The starting design was a nanobody set against the strands and nearby loops of an MPN domain-containing protein from Ereboglobus luteus.

Target sequence: MRPFCAGAEVEKFWVLCLNRKNRLLKLVELSSGTATQALAGTREIFREALREGAVGIICAHNHPSGDPMPSAQDIQTTRRIREGAKVVGIDLIDHVIVGEAANDPAGAGWYSFKMAGLL

Starting binder: QVQLQESGGGLVQAGGSLRLSCAASGNIDNILEMGWYRQAPGKEREFVAGIDILGGTKYADSVKGRFTISRDNAKNTVYLQMNSLKPEDTAVYYCAVGLTYGRLPLGEADYWGQGTQVTVSS

Modelled complex:
């Protein structure tokens, strides 16, 4: 299993590019911003997904705090990704925020937009 | 090929705890999920717990609140902490690996360990 760095000082964003059988084509790291910086724009996400021939994607990013609860900006960005996915014909399977169980009020250490009904 | 090395099984009294380990080696870059199944004598193999590449976890209803799956990405190892063990938890526990996202909780794995016996005495 490839590591995701929940304790990183900066926010990082990943795209898991999947084929039609949900097997990994490529794990792409898109951006390495500061703690206050928003994730990369939807253009970059779909450029990489289309380059790899993805039929489905899973987006993931971390919060440097370890708290996986989404910000208002995370919610807005997820909606933009969903709308872009519809236009280009790629399944947005999920968007997952990676954190740490110790820093998550719910104790899980991760947050799924799909499970929360916000996808 | 992916090779799986399980450890940590044994005999324990009811109410006790055990921690299982499974280390993956070989061609591990495409692993999306790892987890545990179990099979009691005369029963079908059943899903116990899984963790995916993003840290998402799933548990069988029979073990929720008692078992915790975790991982050490640097060692490509997953652990199953089993607390409050009951005689009904007695089974051979199998490490399992999935290369297809979302399939491990559904009973589909690409690689299996040889299994480790867990016996819970009353």
């Amino acid at each position: 299993m490839r590591p995701f760095c929940a304790g990183a000082e900066v926010e990082k964003f990943w795209v898991l590019c999947l084929n039609r059988k949900n097997r990994l084509l490529k794990l792409v790291e898109l951006s390495s911003g500061t703690a206050t910086q928003a994730l990369a724009g939807t253009r970059e996400i779909f450029r990489e997904a289309l380059r790899e021939g993805a039929v489905g994607i899973i987006c993931a990013h971390n919060h440097p705090s370890g708290d996986p609860m989404p910000s208002a900006q995370d919610i807005q960005t997820t909606r933009r990704i969903r709308e872009g996915a519809k236009v280009v014909g790629i399944d947005l399977i999920d968007h997952v925020i990676v954190g740490e169980a110790a820093n998550d009020p719910a104790g899980a250490g991760w947050y799924s937009f799909k499970m929360a009904g916000l996808l | 090929q992916v090779q799986l090395q399980e450890s940590g099984g044994g005999l324990v009294q009811a109410g006790g705890s055990l921690r299982l380990s499974c280390a993956a080696s070989g061609n591990i870059d495409n692993i999306l999920e790892m987890g545990w199944y179990r099979q009691a004598p005369g029963k079908e193999r059943e899903f116990v717990a899984g963790i995916d590449i993003l840290g998402g976890t799933k548990y069988a209803d029979s073990v929720k609140g008692r078992f915790t799956i975790s991982r050490d990405n640097a060692k490509n190892t997953v652990y199953l902490q089993m607390n409050s063990l009951k005689p009904e938890d007695t089974a051979v526990y199998y490490c399992a690996v999935g290369l297809t996202y979302g399939r491990l909780p559904l009973g589909e794995a690409d690689y299996w360990g040889q299994g480790t016996q867990v016996t819970v005495s009353s």

Numbering is sequential along each chain, not by antibody convention. The binder's CDR1 placed Leu32 against target Leu24, while CDR2 rested Leu54 on target Phe4, Ala60 and Val96. In CDR3, Tyr101 made a backbone hydrogen bond with target Asn22, and Asp110 formed a salt bridge with target Arg23. Nothing was measured in a lab; structures and outcomes alike were computed.

## Round 1: positions 30 and 56

p.Asn30His/p.Gly56Arg in the binder was predicted to strengthen binding. Asn30 had grazed target Leu24, whereas His30 packed against it. Gly56 had only brushed target Trp110; Arg56 lay against target Trp110 and Val96 and formed a salt bridge with target Asp94. Arginine's greasy stem and charged tip plausibly suited this mixed patch, though neither swap was tested alone. Both were carried into the running best.

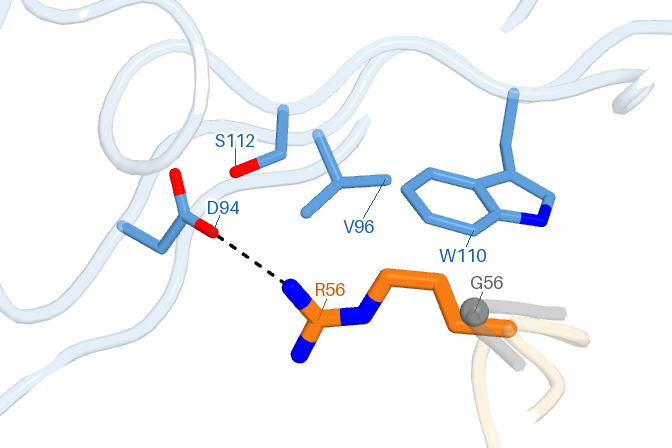
The p.Gly56Arg swap, old residue in gray and new in orange, with target Asp94, Val96 and Trp110 in blue. Here and below, any dashes link polar atoms that lie close in one sampled model; some don't hold up in repeat predictions, and the text doesn't count them.

## Round 2: positions 32 and 53

Here is what p.Leu32Ile/p.Ile53Asn did to the running best: it sharply lowered predicted affinity. Binder Leu32 had leaned on target Leu24, and binder Ile53 had skimmed target Phe4, Leu16 and Leu27. The variant could not be placed reliably, so its contacts were unknown. Polar asparagine may have suited those oily neighbors poorly. The pair was dropped.

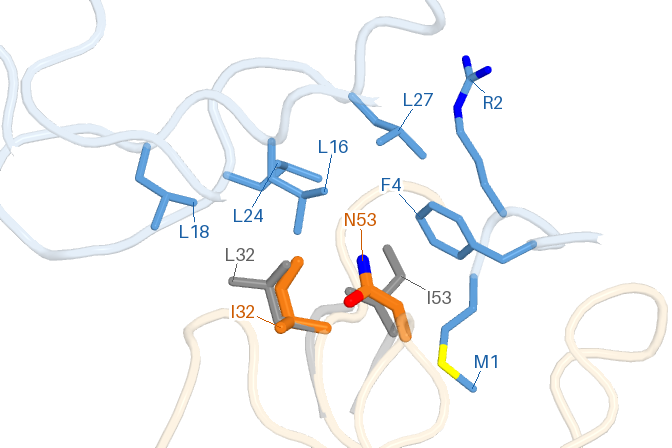
The p.Leu32Ile/p.Ile53Asn variant laid onto the earlier pose, near target Phe4, Leu16, Leu24 and Leu27.

## Round 3: positions 53 and 110

The binding call for p.Ile53Trp/p.Asp110Glu was a predicted loss. Tryptophan reached much more surface than isoleucine, including target Trp14, Leu16, Leu27 and Ala60. However, binder Glu110 touched target Arg23 without the former salt bridge, and binder Arg56 lost its hold on target Asp94 and Val96. The lost charge pairs may have outweighed the added packing. Neither swap was kept.

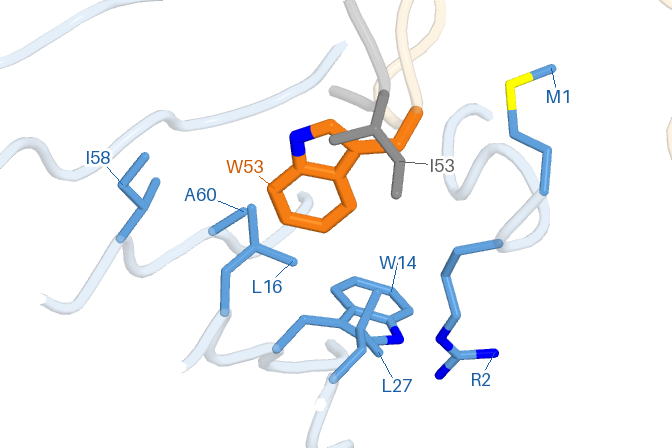
The p.Ile53Trp swap with target Trp14, Leu16, Leu27 and Ala60.

## Round 4: positions 57 and 99

p.Thr57Val/p.Leu99Gly weakened modelled binding. Binder position 57 still only brushed target Trp110. Unlike the loosely engaged Leu99, binder Gly99 made a backbone hydrogen bond with target Leu24, but binder His30 stopped packing there, and framework contacts with target Met1 and Pro3 disappeared. Glycine may have made CDR3 too flexible. The running best stood.

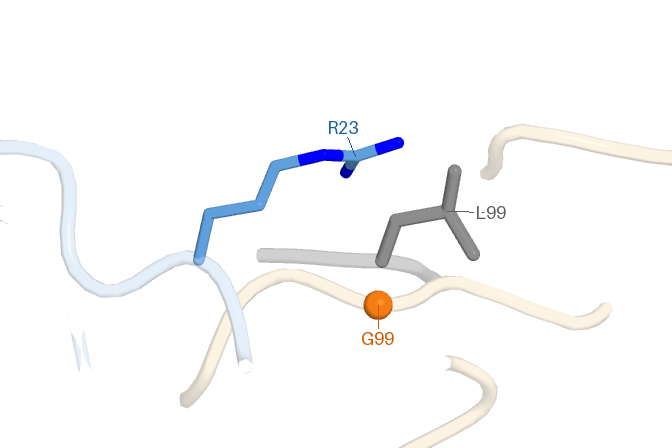
The p.Leu99Gly swap beside target Arg23.

## Round 5: positions 55 and 57

The effect of p.Gly55Ser/p.Thr57Ile was to lower computed affinity. Both CDR2 positions grazed target Trp110 before and after, and serine added only a faint touch on target Phe4. These contacts did not explain the loss, and the swaps were set aside.

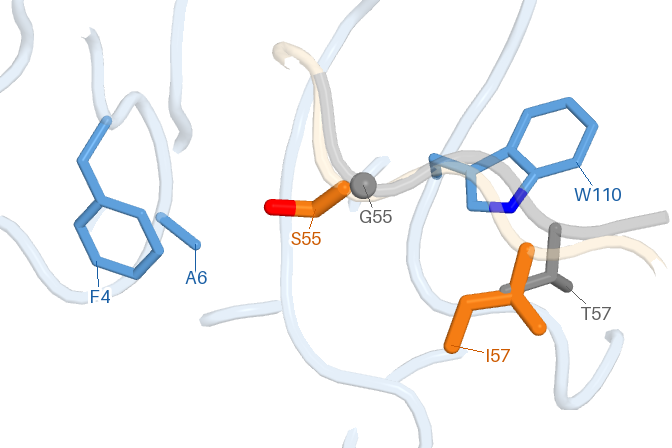
The p.Gly55Ser/p.Thr57Ile swaps with target Phe4, Ala6 and Trp110.

## Round 6: positions 32 and 99

The binding call for p.Leu32Phe/p.Leu99Glu was a predicted gain. Where binder Leu32 had rested on the target's loop residue Leu24, Phe32 reached Leu16 and Ile58 in the target's strands, a hydrophobic surface suited to an aromatic ring. Binder Glu99 replaced leucine's glancing contacts with a salt bridge to target Arg23 and a backbone hydrogen bond to target Leu24.

Binder Ile53 and Leu54 also settled onto target Leu16. Binder His30 traded packing on target Leu24 for a hydrogen bond to its backbone, while binder Thr100 lost its hydrogen bond to target Arg23. The credit could not be divided between the swaps, and both joined the running best.

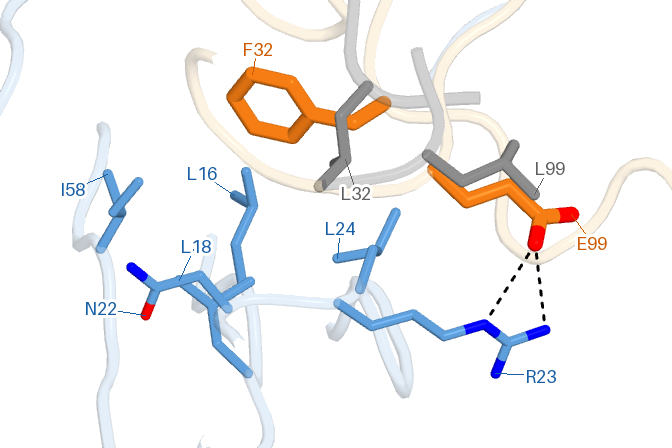
The p.Leu32Phe/p.Leu99Glu swaps with target Leu16, Arg23, Leu24 and Ile58.

## Round 7: positions 32 and 54

p.Phe32Tyr/p.Leu54Asn was predicted to weaken binding greatly. Binder Phe32 had covered target Leu16 and Ile58, and binder Leu54 had covered target Leu16, Ala60 and Val96. No dependable arrangement emerged for the variant. Both swaps added polar groups, which are costly to bury without hydrogen-bond partners and probably mismatched this surface. They were discarded.

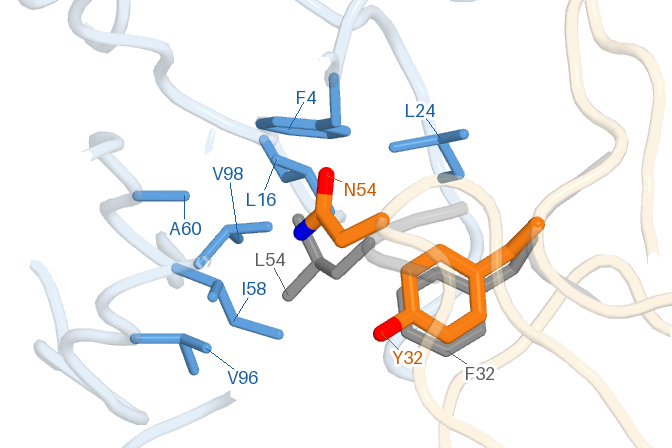
The p.Phe32Tyr/p.Leu54Asn variant overlaid on the earlier pose, with target Leu16, Ile58, Ala60 and Val96.

## Round 8: positions 28 and 30

Here is what p.Ile28Thr/p.His30Asn did: it lowered predicted affinity. Binder position 28 made no lasting contact in either form. Binder Asn30 hydrogen-bonded to the backbone of target Leu24 and Leu25 but lacked histidine's packing against target Arg23 and Leu25. Binder Ile53 also slipped off target Leu16. The ring may have been worth more than the extra hydrogen bond, and the running best was retained.

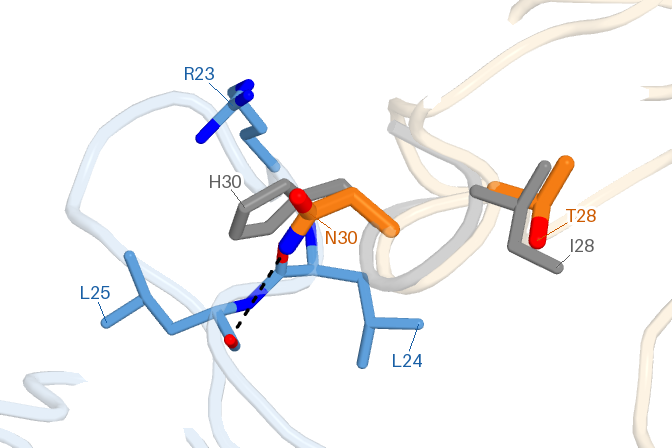
The p.Ile28Thr/p.His30Asn swaps with target Arg23, Leu24 and Leu25.

## Round 9: positions 53 and 54

The call for p.Ile53Val/p.Leu54Tyr was a large predicted loss. Valine shortened a side chain that had reached target Leu16 and Leu27, while tyrosine added bulk and a hydroxyl where leucine had met target Leu16, Ala60 and Val96. A poor fit was plausible, but the variant's placement was too uncertain to show it. Neither swap went forward.

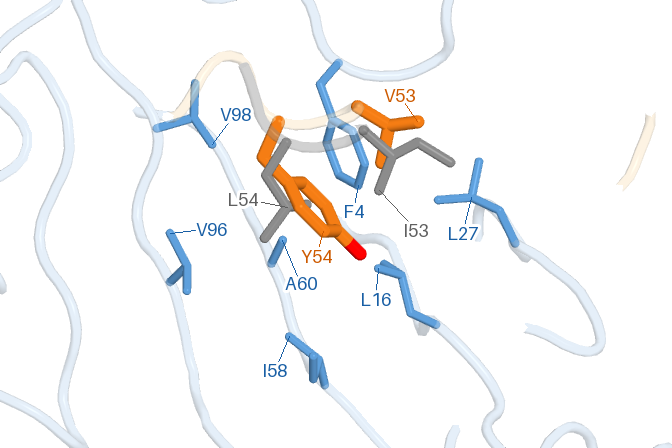
The p.Ile53Val/p.Leu54Tyr variant laid onto the earlier pose, with target Leu16, Leu27, Ala60 and Val96.

## Round 10: positions 53 and 101

p.Ile53Leu/p.Tyr101Ala weakened computed binding. Binder Leu53 only skimmed target Leu16 and Leu24, where isoleucine had sat against target Leu16 and Leu27. Binder Ala101 kept the backbone hydrogen bond with target Asn22 but gave up the ring's packing on target Asn22, Ile58 and Ile93. Thinner packing at either site could explain the result. The pair was dropped.

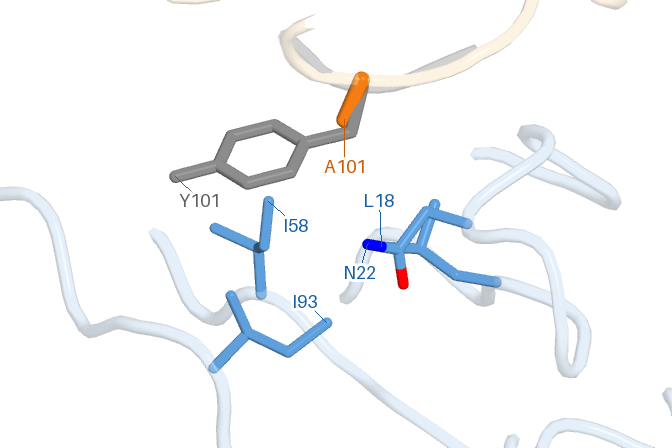
The p.Tyr101Ala swap with target Leu18, Asn22, Ile58 and Ile93.

## Round 11: positions 54 and 99

The effect of p.Leu54Ile/p.Glu99Val was to lower modelled affinity steeply. Binder Ile54 exchanged target Ala60 for Phe4, and binder Ile53 came away from target Leu16. Binder Val99 retained the backbone bond to target Leu24 and still touched target Arg23, but could form no salt bridge. The missing charge, the reshaped CDR2 packing or both may have been responsible. The running best stood.

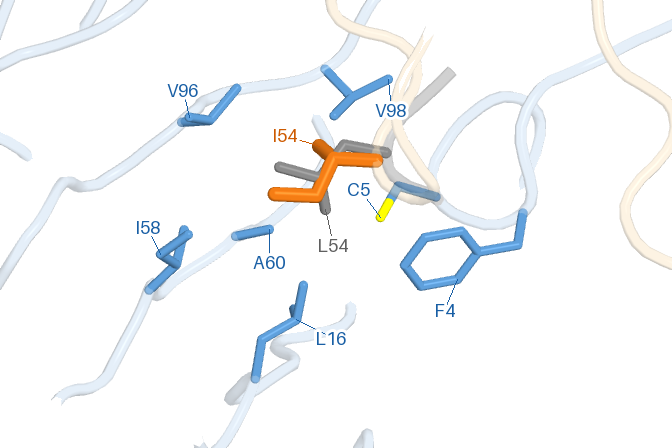
The p.Leu54Ile swap with target Phe4, Leu16, Ala60 and Val96.

## Round 12: positions 32 and 56

The call for p.Phe32Met/p.Arg56Ser was a large computed loss. Binder Met32 stayed on target Leu16 but met Leu24 instead of Ile58. Binder Ser56 kept contact with target Trp110 while losing target Val96 and the salt bridge to target Asp94. Short, neutral serine seemed unable to span that patch, although losing the ring may also have mattered. Neither swap was kept.

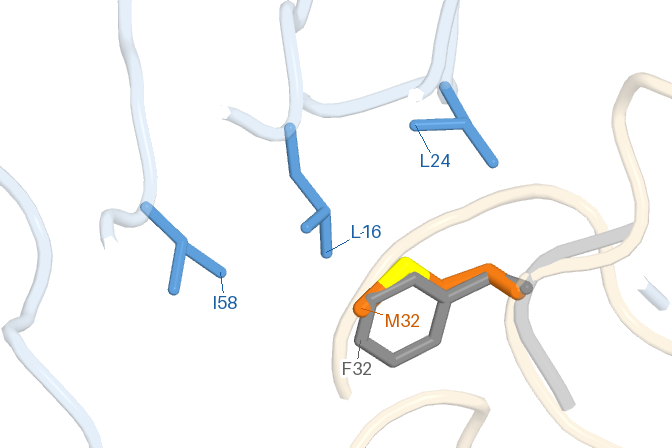
The p.Phe32Met swap with target Leu16, Leu24 and Ile58.

## Round 13: positions 30 and 101

p.His30Asn/p.Tyr101Leu greatly weakened predicted binding. As in round 8, binder Asn30 traded packing for hydrogen bonding, and binder Ile53 left target Leu16. Binder Leu101 kept all of tyrosine's target partners, so the contacts did not explain the size of the drop. A flat ring may simply have fitted better. The swaps were discarded.

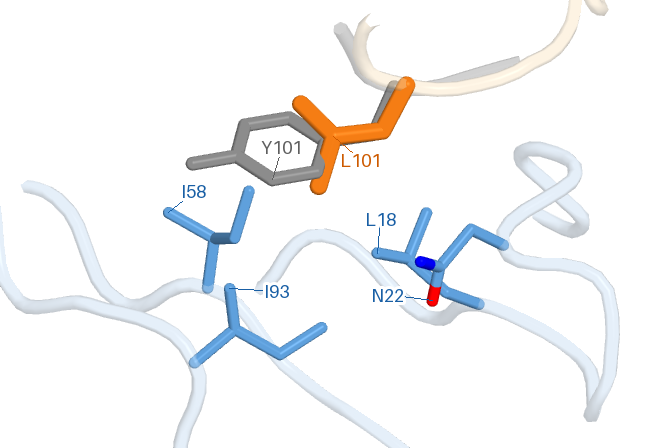
The p.Tyr101Leu swap with target Leu18, Asn22, Ile58 and Ile93.

## Round 14: positions 30 and 101 again

Here is what p.His30Tyr/p.Tyr101Glu did: it sharply lowered expected affinity. The modelled complex was too uncertain to read contacts from. Tyrosine may have crowded histidine's place by target Arg23 and Leu25, and glutamate brought charge to a position that had faced the target's hydrophobic Ile58 and Ile93. The running best was unchanged.

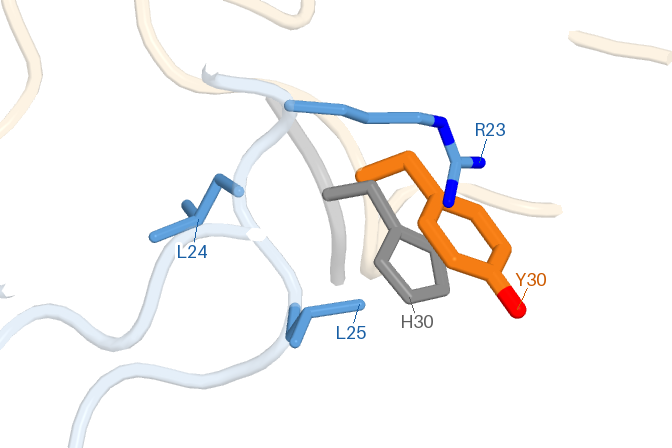
The p.His30Tyr swap overlaid on the earlier pose, with target Arg23, Leu24 and Leu25.

## Round 15: positions 54 and 101

The call for p.Leu54Ile/p.Tyr101Ser was a large predicted loss. Binder Ile54 kept leucine's partners and added target Ile58, while binder Ser101 retained only the backbone bond with target Asn22. Lost ring packing was a likely contributor, though isoleucine's different branching could not be ruled out. Neither swap was adopted.

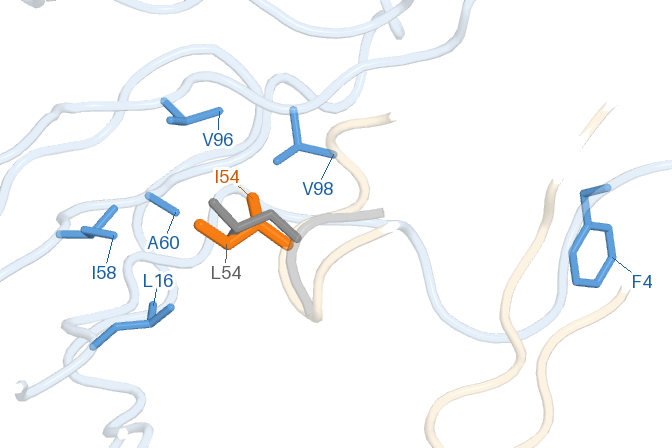
The p.Leu54Ile swap with target Leu16, Ile58, Ala60 and Val96.

## The resulting design

The overall best came from round 6 and carried p.Asn30His/p.Leu32Phe/p.Gly56Arg/p.Leu99Glu. It was predicted to bind far better than the start, with a confidently modelled interface.

Final binder: QVQLQESGGGLVQAGGSLRLSCAASGNIDHIFEMGWYRQAPGKEREFVAGIDILGRTKYADSVKGRFTISRDNAKNTVYLQMNSLKPEDTAVYYCAVGETYGRLPLGEADYWGQGTQVTVSS

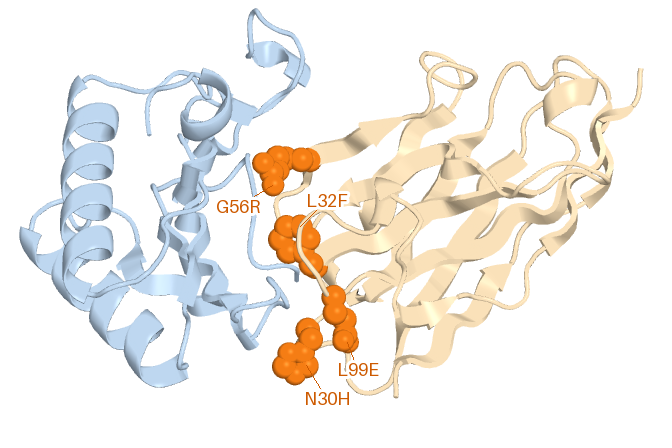
The final complex, target in pale blue and binder in pale orange, with side chains that differ from the start as orange spheres.

The predictions favored a hydrophobic center, with binder Phe32, Ile53 and Leu54 gathered around target Leu16. They also favored complementary charges beside it: binder Arg56 against target Asp94, and binder Glu99 against target Arg23. Along the target's Asn22 to Leu25 stretch, binder His30 and Tyr101 combined ring packing with hydrogen bonds to the target backbone.

Because swaps came in pairs, each preference remained an inference. The changes to avoid appeared to be adding polarity or altering shape in the hydrophobic center, sacrificing a salt bridge for extra packing, and replacing the rings at binder positions 30 and 101, even when their hydrogen bonds survived.